The starting design is a 93-residue helical minibinder against protoporphyrinogen IX dehydrogenase [quinone] from Escherichia coli O157:H7. All structures and binding effects here are model predictions, so experiments might show something different.

Target sequence: MKTLILFSTRDGQTREIASYLASELKELGIQADVANVHRIEEPQWENYDRVVIGASIRYGHYHSAFQEFVKKHATRLNSMPSAFYSVNLVARKPEKRTPQTNSYARKFLMNSQWRPDRCAVIAGALRYPRYRWYDRFMIKLIMKMSGGETDTRKEVVYTDWEQVANFAREIAHLTDKPTLK

Starting binder sequence: SREMIERVISEYGSGLTPEDFEFLSRYAAEKAKHSSGRRREAFELLAKVFAAAARITSASSEEELRRAIREYKRALSSLGEEEREEIIYGLAQ

Co-folded model of the target and the binder:
Amino acid sequence: MKTLILFSTRDGQTREIASYLASELKELGIQADVANVHRIEEPQWENYDRVVIGASIRYGHYHSAFQEFVKKHATRLNSMPSAFYSVNLVARKPEKRTPQTNSYARKFLMNSQWRPDRCAVIAGALRYPRYRWYDRFMIKLIMKMSGGETDTRKEVVYTDWEQVANFAREIAHLTDKPTLK
Amino acid sequence: SREMIERVISEYGSGLTPEDFEFLSRYAAEKAKHSSGRRREAFELLAKVFAAAARITSASSEEELRRAIREYKRALSSLGEEEREEIIYGLAQ
């Protein structure tokens, strides 16, 4: 049986984390499929015994397609071993790497019918060259407010890859849940 | 001063037209409509900065741009450091 890893991304970092998780799981003897949640209406659930969903934010919001997917499939997700990872730049600070300390992840989980068995809050990346030109200048001005990185030729990866590897081990040890009818 | 305005244009808009700055202003205003509280205020100020840049690049007023930047800095300084980090870095990612 395989693990399904779904990602919702705007600049690719959530996808990079999904690929890393799949590679780590493969080293543990677990096959994983990685897919863009924005392109899937109905997964072939029968092929999977675990599901992982990762999502990033932009301008304070998760992508609407991700939110709609979770709402539509909450019963199925709750009936099987599942994990969630939230990606945002606030989590570059280690104390902001839990659902209790990261307001974006906390709000999502409070407002969701999905109850994942494991949650991670993982720092993303600032990837100016990958942004549409208007997002690039918007984000540059936003970052200037805080003294953050404003060189639009740069990519800065804040992701703690050891945290991601640890999360993969947590996913590998999820216990099976009874199938709901 | 003219130096400050030229710096803003150089940093954020080298090669951008007044129409590009007007688009950025409208884009920021649209994000404000879907935001509340301090996030809405931040996007409204960004819209003002881009609108001022559009006016300056079309031979308009440097005082309007300077005013918009001052309002932006003042609004930002009214936030606690933790709230500022949460808003700014949540908007960027």

The binder's first four helices lie mainly against a largely hydrophobic helical stretch of the target, from Trp133 to Met145. Its fifth helix reaches target Leu89, Val90 and Tyr104, sets acidic side chains beside target Arg92, Lys93 and Lys96, and forms backbone hydrogen bonds with the target loop at Tyr59 and Gly60.

## Round 1: E11D, E82G, E86D

With E11D, E82G and E86D, predicted affinity is lower, and the starting design remains the current lead. There, binder Glu11 and Glu82 form salt bridges with target Lys144 and Lys96, while binder Glu86 hydrogen-bonds to target Ser103 and Tyr104. Shortening or removing these side chains may break those links, but the variant cannot be placed reliably.

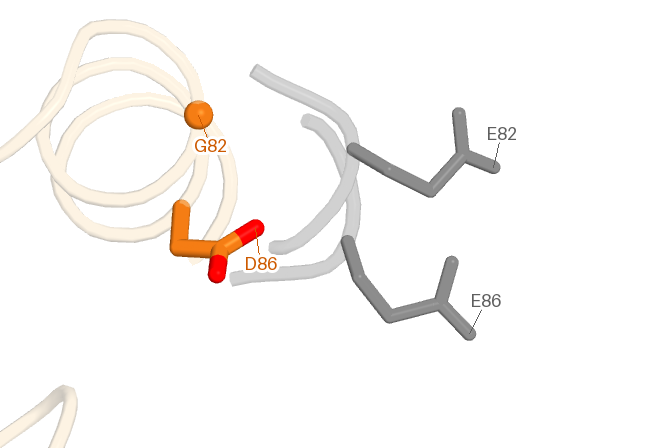
E86D and E82G, with the old binder overlaid on the new pose, old side chains gray and new ones orange; target residues, blue elsewhere, are too distant to appear. The close-ups each come from a single predicted structure, whose polar contacts are dashed; a bond that most other predictions lack is treated as absent in the text.

## Round 2: L24I, F43L, Y89F

L24I, F43L and Y89F bring a large predicted gain and are carried forward. Binder Ile24 stays against target Trp133 and Tyr134 and trades Phe137 for Met138. Binder position 43 loses its contact with target Tyr59.

In helix 5, binder Tyr89 lay against target Leu89, Val90, Arg92 and Met143, whereas Phe89 meets Ile57, Val90 and Tyr104. Binder Glu86 also gains a hydrogen bond to target Tyr104. A ring without a hydroxyl may suit this mostly nonpolar patch, though no single replacement can be credited.

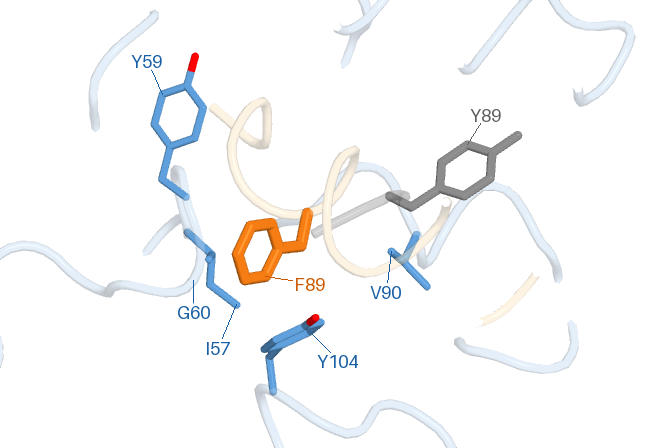
Y89F among target Ile57, Tyr59, Gly60, Val90 and Tyr104, with the old binder overlaid on the new pose.

## Round 3: R84K, L91M

The pair R84K and L91M is predicted to impair binding greatly and is dropped. In the current lead, binder Arg84 rests on target Ile142 and Met145 and hydrogen-bonds to Ser146, while binder Leu91 touches target Ile139. Both helix 5 replacements are conservative, and without a dependable pose the contacts do not explain the loss.

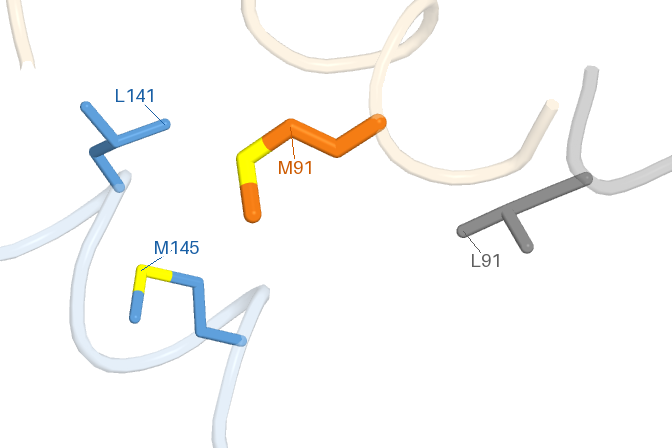
L91M near target Leu141 and Met145, with the old binder superimposed on the new pose.

## Round 4: Y27R, F89L

After Y27R and F89L, predicted binding is much weaker, so the current lead stands. Binder Tyr27 in helix 2 had covered target Tyr134 and Met138, and binder Phe89 had met target Ile57, Val90 and Tyr104. The variant's placement is uncertain. Putting a charge against a nonpolar surface could be costly, as could losing either ring.

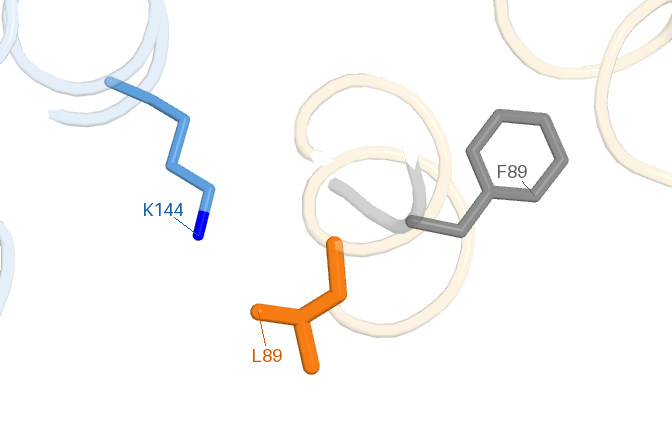
F89L near target Lys144, with the old binder laid over the new pose.

## Round 5: R39I, R84K

R39I and R84K leave predicted affinity about the same and are not adopted. Binder position 39 in helix 3 only grazes the target, at Tyr59 and Gly60 before and at Tyr59 and Tyr104 after. Binder Lys84 still lies on target Ile142 and Met145 but lacks arginine's hydrogen bond to Ser146. That bond may matter little, or a new one from binder Tyr27 to target Tyr59 may compensate.

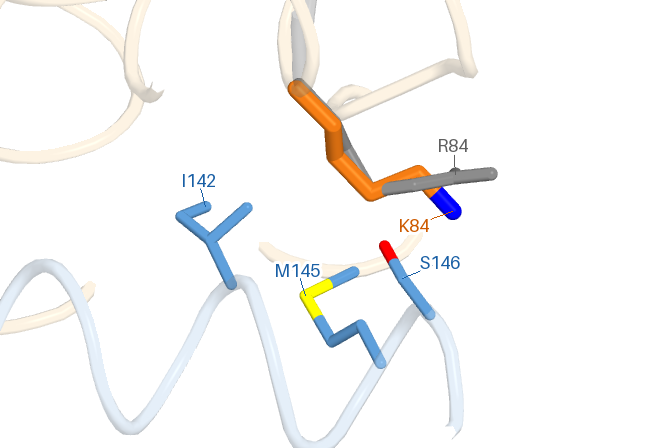
R84K beside target Ile142, Met145 and Ser146.

## Round 6: F89A, L91M

Together, F89A and L91M are expected to help, and both enter the current lead. Binder Ala89 keeps only target Tyr104 from the ring's former partners. Binder Met91 reaches target Asp135, Met138 and Ile139, where leucine met just Ile139. Binder Ala92 and Gln93 also pick up target Leu89 and Ser56, respectively. A smaller residue at 89 and a longer, flexible one at 91 may let the end of helix 5 settle more closely.

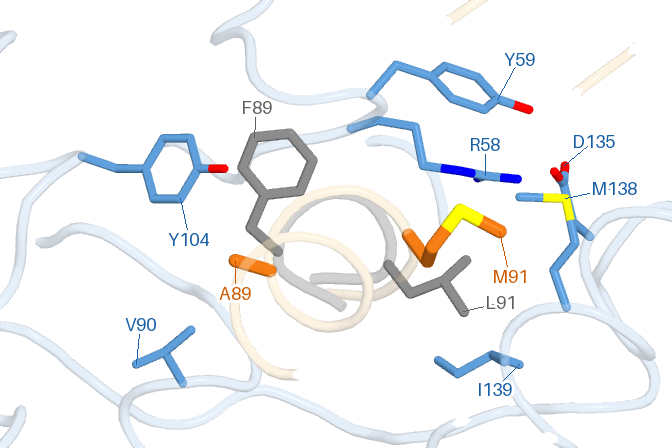
F89A and L91M with target Tyr59, Val90, Tyr104, Asp135, Met138 and Ile139.

## Round 7: Y12D, R84F

Y12D and R84F produce a large predicted loss and are discarded. Binder Tyr12 in helix 1 had nestled against target Phe137, Lys140 and Leu141, but Asp12 makes only a backbone hydrogen bond to target Lys144. The binder sits differently, with its position 84 moving from target Ile142, Met145 and Ser146 to Trp133 and Phe137. Removing one aromatic contact and adding a ring elsewhere plausibly encourages this shift.

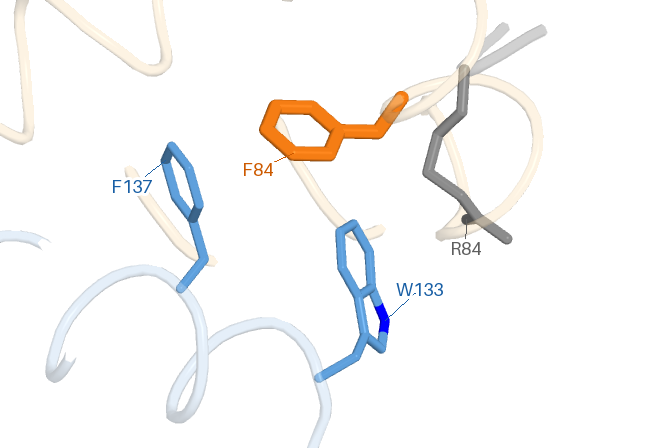
R84F by target Trp133 and Phe137, with the old binder overlaid on the new pose.

## Round 8: R84K, E85D

With R84K and E85D, predicted affinity is slightly higher, and this variant becomes the current lead. Binder Lys84 retains target Ile142 and Met145 while giving up the Ser146 hydrogen bond. Binder Glu85 paired with target Arg92 and Lys93; the shorter Asp85 pairs with Lys93 and Lys96 and touches Val90, which binder Ile88 now also meets. A closer fit there may explain the small gain. Binder Lys84 and Met91 now coexist despite round 3, suggesting that their effect depends on neighbors such as position 89.

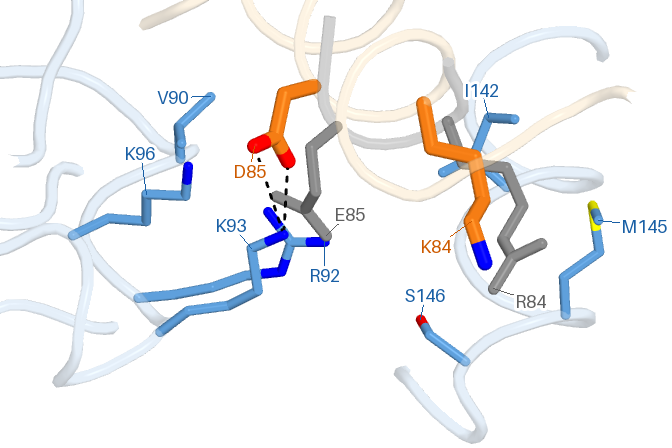
E85D and R84K with target Val90, Arg92, Lys93, Lys96, Ile142, Met145 and Ser146.

## Round 9: R39L, K84R, M91L

Combining R39L, K84R and M91L makes no clear difference to predicted binding, and none is kept. Binder position 39 goes from brushing target Tyr59 to resting on Tyr104, and binder Arg84 regains the bond to target Ser146. Binder Leu91 holds target Met138 and Ile139 but swaps Asp135 for Tyr59. Hydrogen bonds lost from binder Tyr12 and Tyr27 may offset the additions.

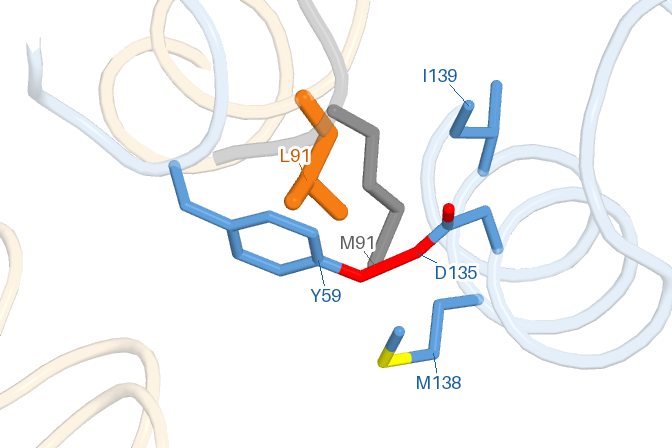
M91L beside target Tyr59, Asp135, Met138 and Ile139.

## Round 10: H34G, M91L

H34G with M91L is predicted to be roughly neutral, leaving the current lead in place. Binder position 34 in helix 2 has no lasting target contact as either histidine or glycine. Binder Leu91 loses target Asp135 but keeps Met138 and Ile139, so the nonpolar contacts are probably the ones that count.

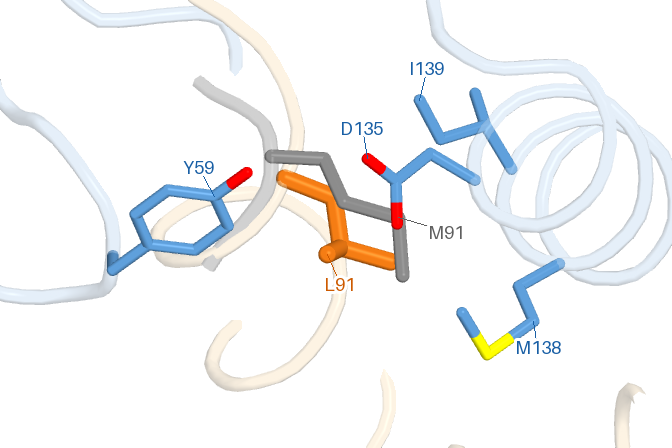
M91L and the neighboring target residues Tyr59, Asp135, Met138 and Ile139.

## Round 11: K84R, M91L

For K84R and M91L, predicted affinity is essentially unchanged, and the current lead is retained. Binder Arg84 adds the hydrogen bond to target Ser146, while binder Leu91 again lets go of target Asp135. Both positions preserve their hydrophobic partners, which may be why either pair serves in this background.

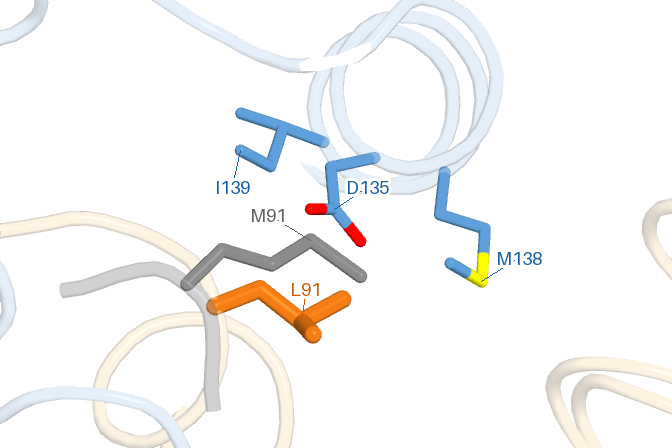
M91L against target Asp135, Met138 and Ile139.

## Round 12: D20S, I24L, Y27H

The helix 2 replacements D20S, I24L and Y27H are expected to hurt and are set aside. Binder Ser20 still touches target Trp133, and binder His27 keeps tyrosine's contacts with target Tyr134, Asp135 and Met138. Binder Leu24 switches from target Met138 back to Phe137. Farther away, binder Tyr12 loses target Lys140 and binder Phe50 loses target Leu141. The local contacts explain little, so the cost may come from looser packing nearby.

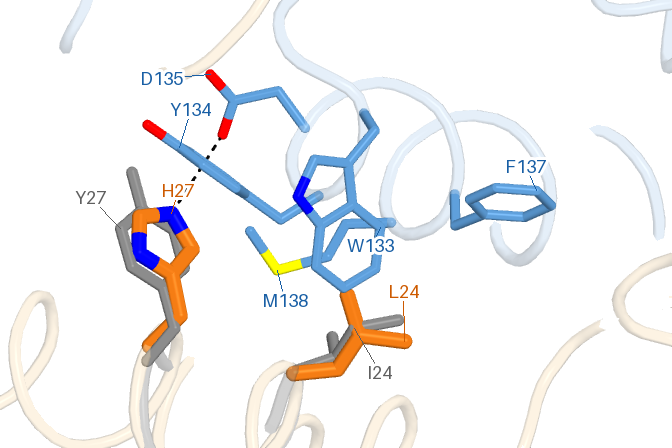
I24L and Y27H along target Trp133, Tyr134, Asp135, Phe137 and Met138.

## Round 13: I88L, M91L

I88L and M91L yield neither a clear predicted gain nor a loss, and are not carried forward. Binder Leu88 stays on target Ile142 but leaves Leu89 and Val90 for Met143. Binder Leu91 exchanges target Asp135 for Tyr59. The target's nonpolar surface seems able to accommodate these similarly sized side chains.

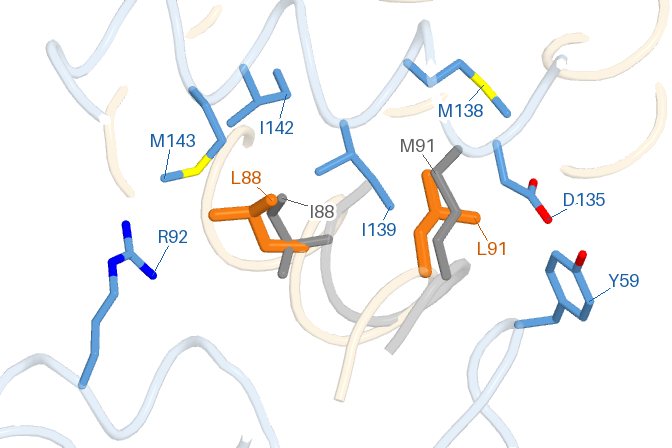
I88L and M91L with target Tyr59, Arg92, Asp135, Met138, Ile139, Ile142 and Met143.

## Round 14: D85S, I88Y

D85S and I88Y make predicted binding far weaker, so neither is kept. Serine cannot reproduce binder Asp85's salt bridges to target Lys93 and Lys96. Tyrosine may also be too bulky for binder Ile88's place among target Leu89, Val90 and Ile142. Both reasons are inferences, since no trustworthy pose emerges.

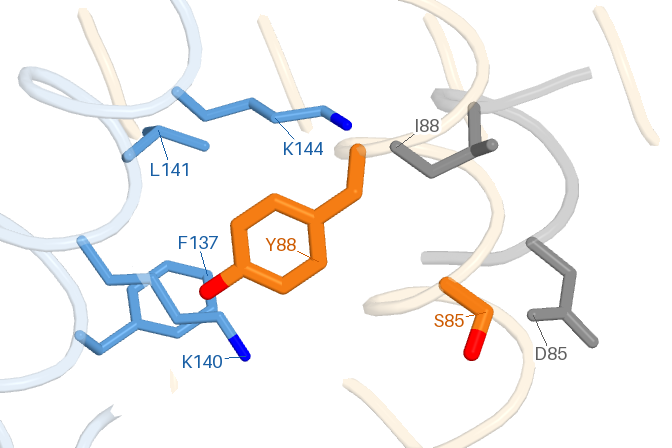
I88Y and D85S near target Phe137, Lys140, Leu141 and Lys144, with the old binder superimposed on the new pose.

## Round 15: D85F, A92I

D85F plus A92I is predicted to impair binding severely, and the current lead holds. Binder Phe85 puts a large uncharged ring where aspartate faced target Lys93 and Lys96. Binder Ala92, just past helix 5, only skimmed target Ile57 and Leu89, and isoleucine might crowd that spot. The modelled placement is too uncertain to confirm either idea.

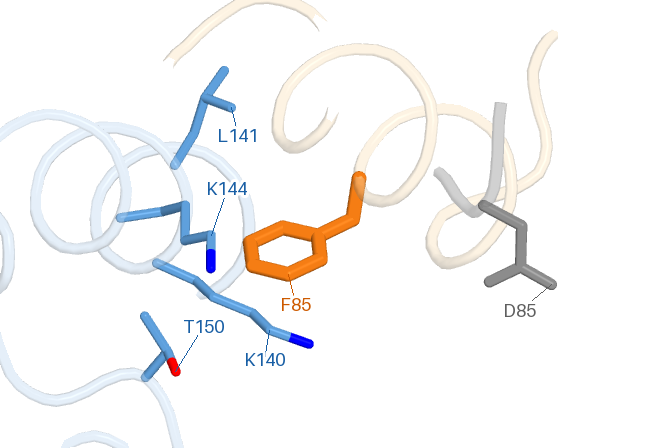
D85F near target Lys140, Leu141, Lys144 and Thr150, with the old binder laid over the new pose.

## The final design

The best design overall comes from round 8 and carries L24I, F43L, R84K, E85D, Y89A and L91M. Its predicted binding is much stronger than the starting design's, and its interface is modelled with moderate confidence.

Final binder sequence: SREMIERVISEYGSGLTPEDFEFISRYAAEKAKHSSGRRREALELLAKVFAAAARITSASSEEELRRAIREYKRALSSLGEEEKDEIIAGMAQ

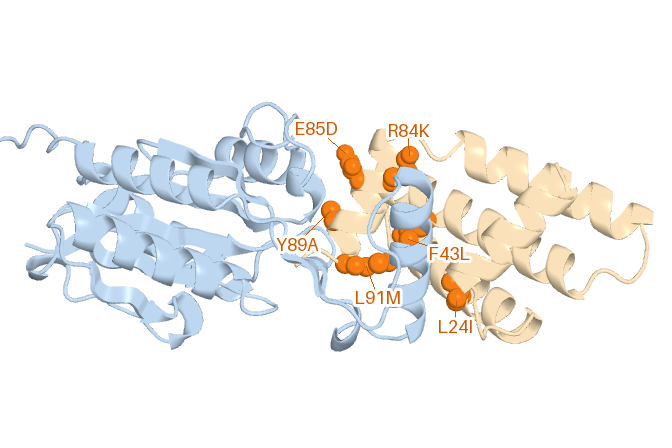
The final complex, with the target pale blue, the binder pale orange and side chains that differ from the start as orange spheres.

## What this target wants

The predictions favor hydrophobic coverage of the target from Trp133 to Met145. Binder Tyr12, Phe23, Ile24, Tyr27 and Phe50 supply much of it. Helix 5 adds a long lysine or arginine at 84, isoleucine or leucine at 88, and methionine or leucine at 91. The models also favor an acidic residue at binder 85, facing target Lys93 and Lys96, and a small alanine at binder 89 when paired with Met91. Binder Glu11 and Glu86 provide polar links to target Lys144 and Tyr104.

Changes to avoid in the binder include charges at 12 or 27, aromatic rings at 84, 85 or 88, loss of the acid at 85, trimming the glutamates at 11, 82 and 86 together, and combining Ser20, Leu24 and His27. Each replacement was tested alongside others, so these warnings apply most firmly to the combinations tried.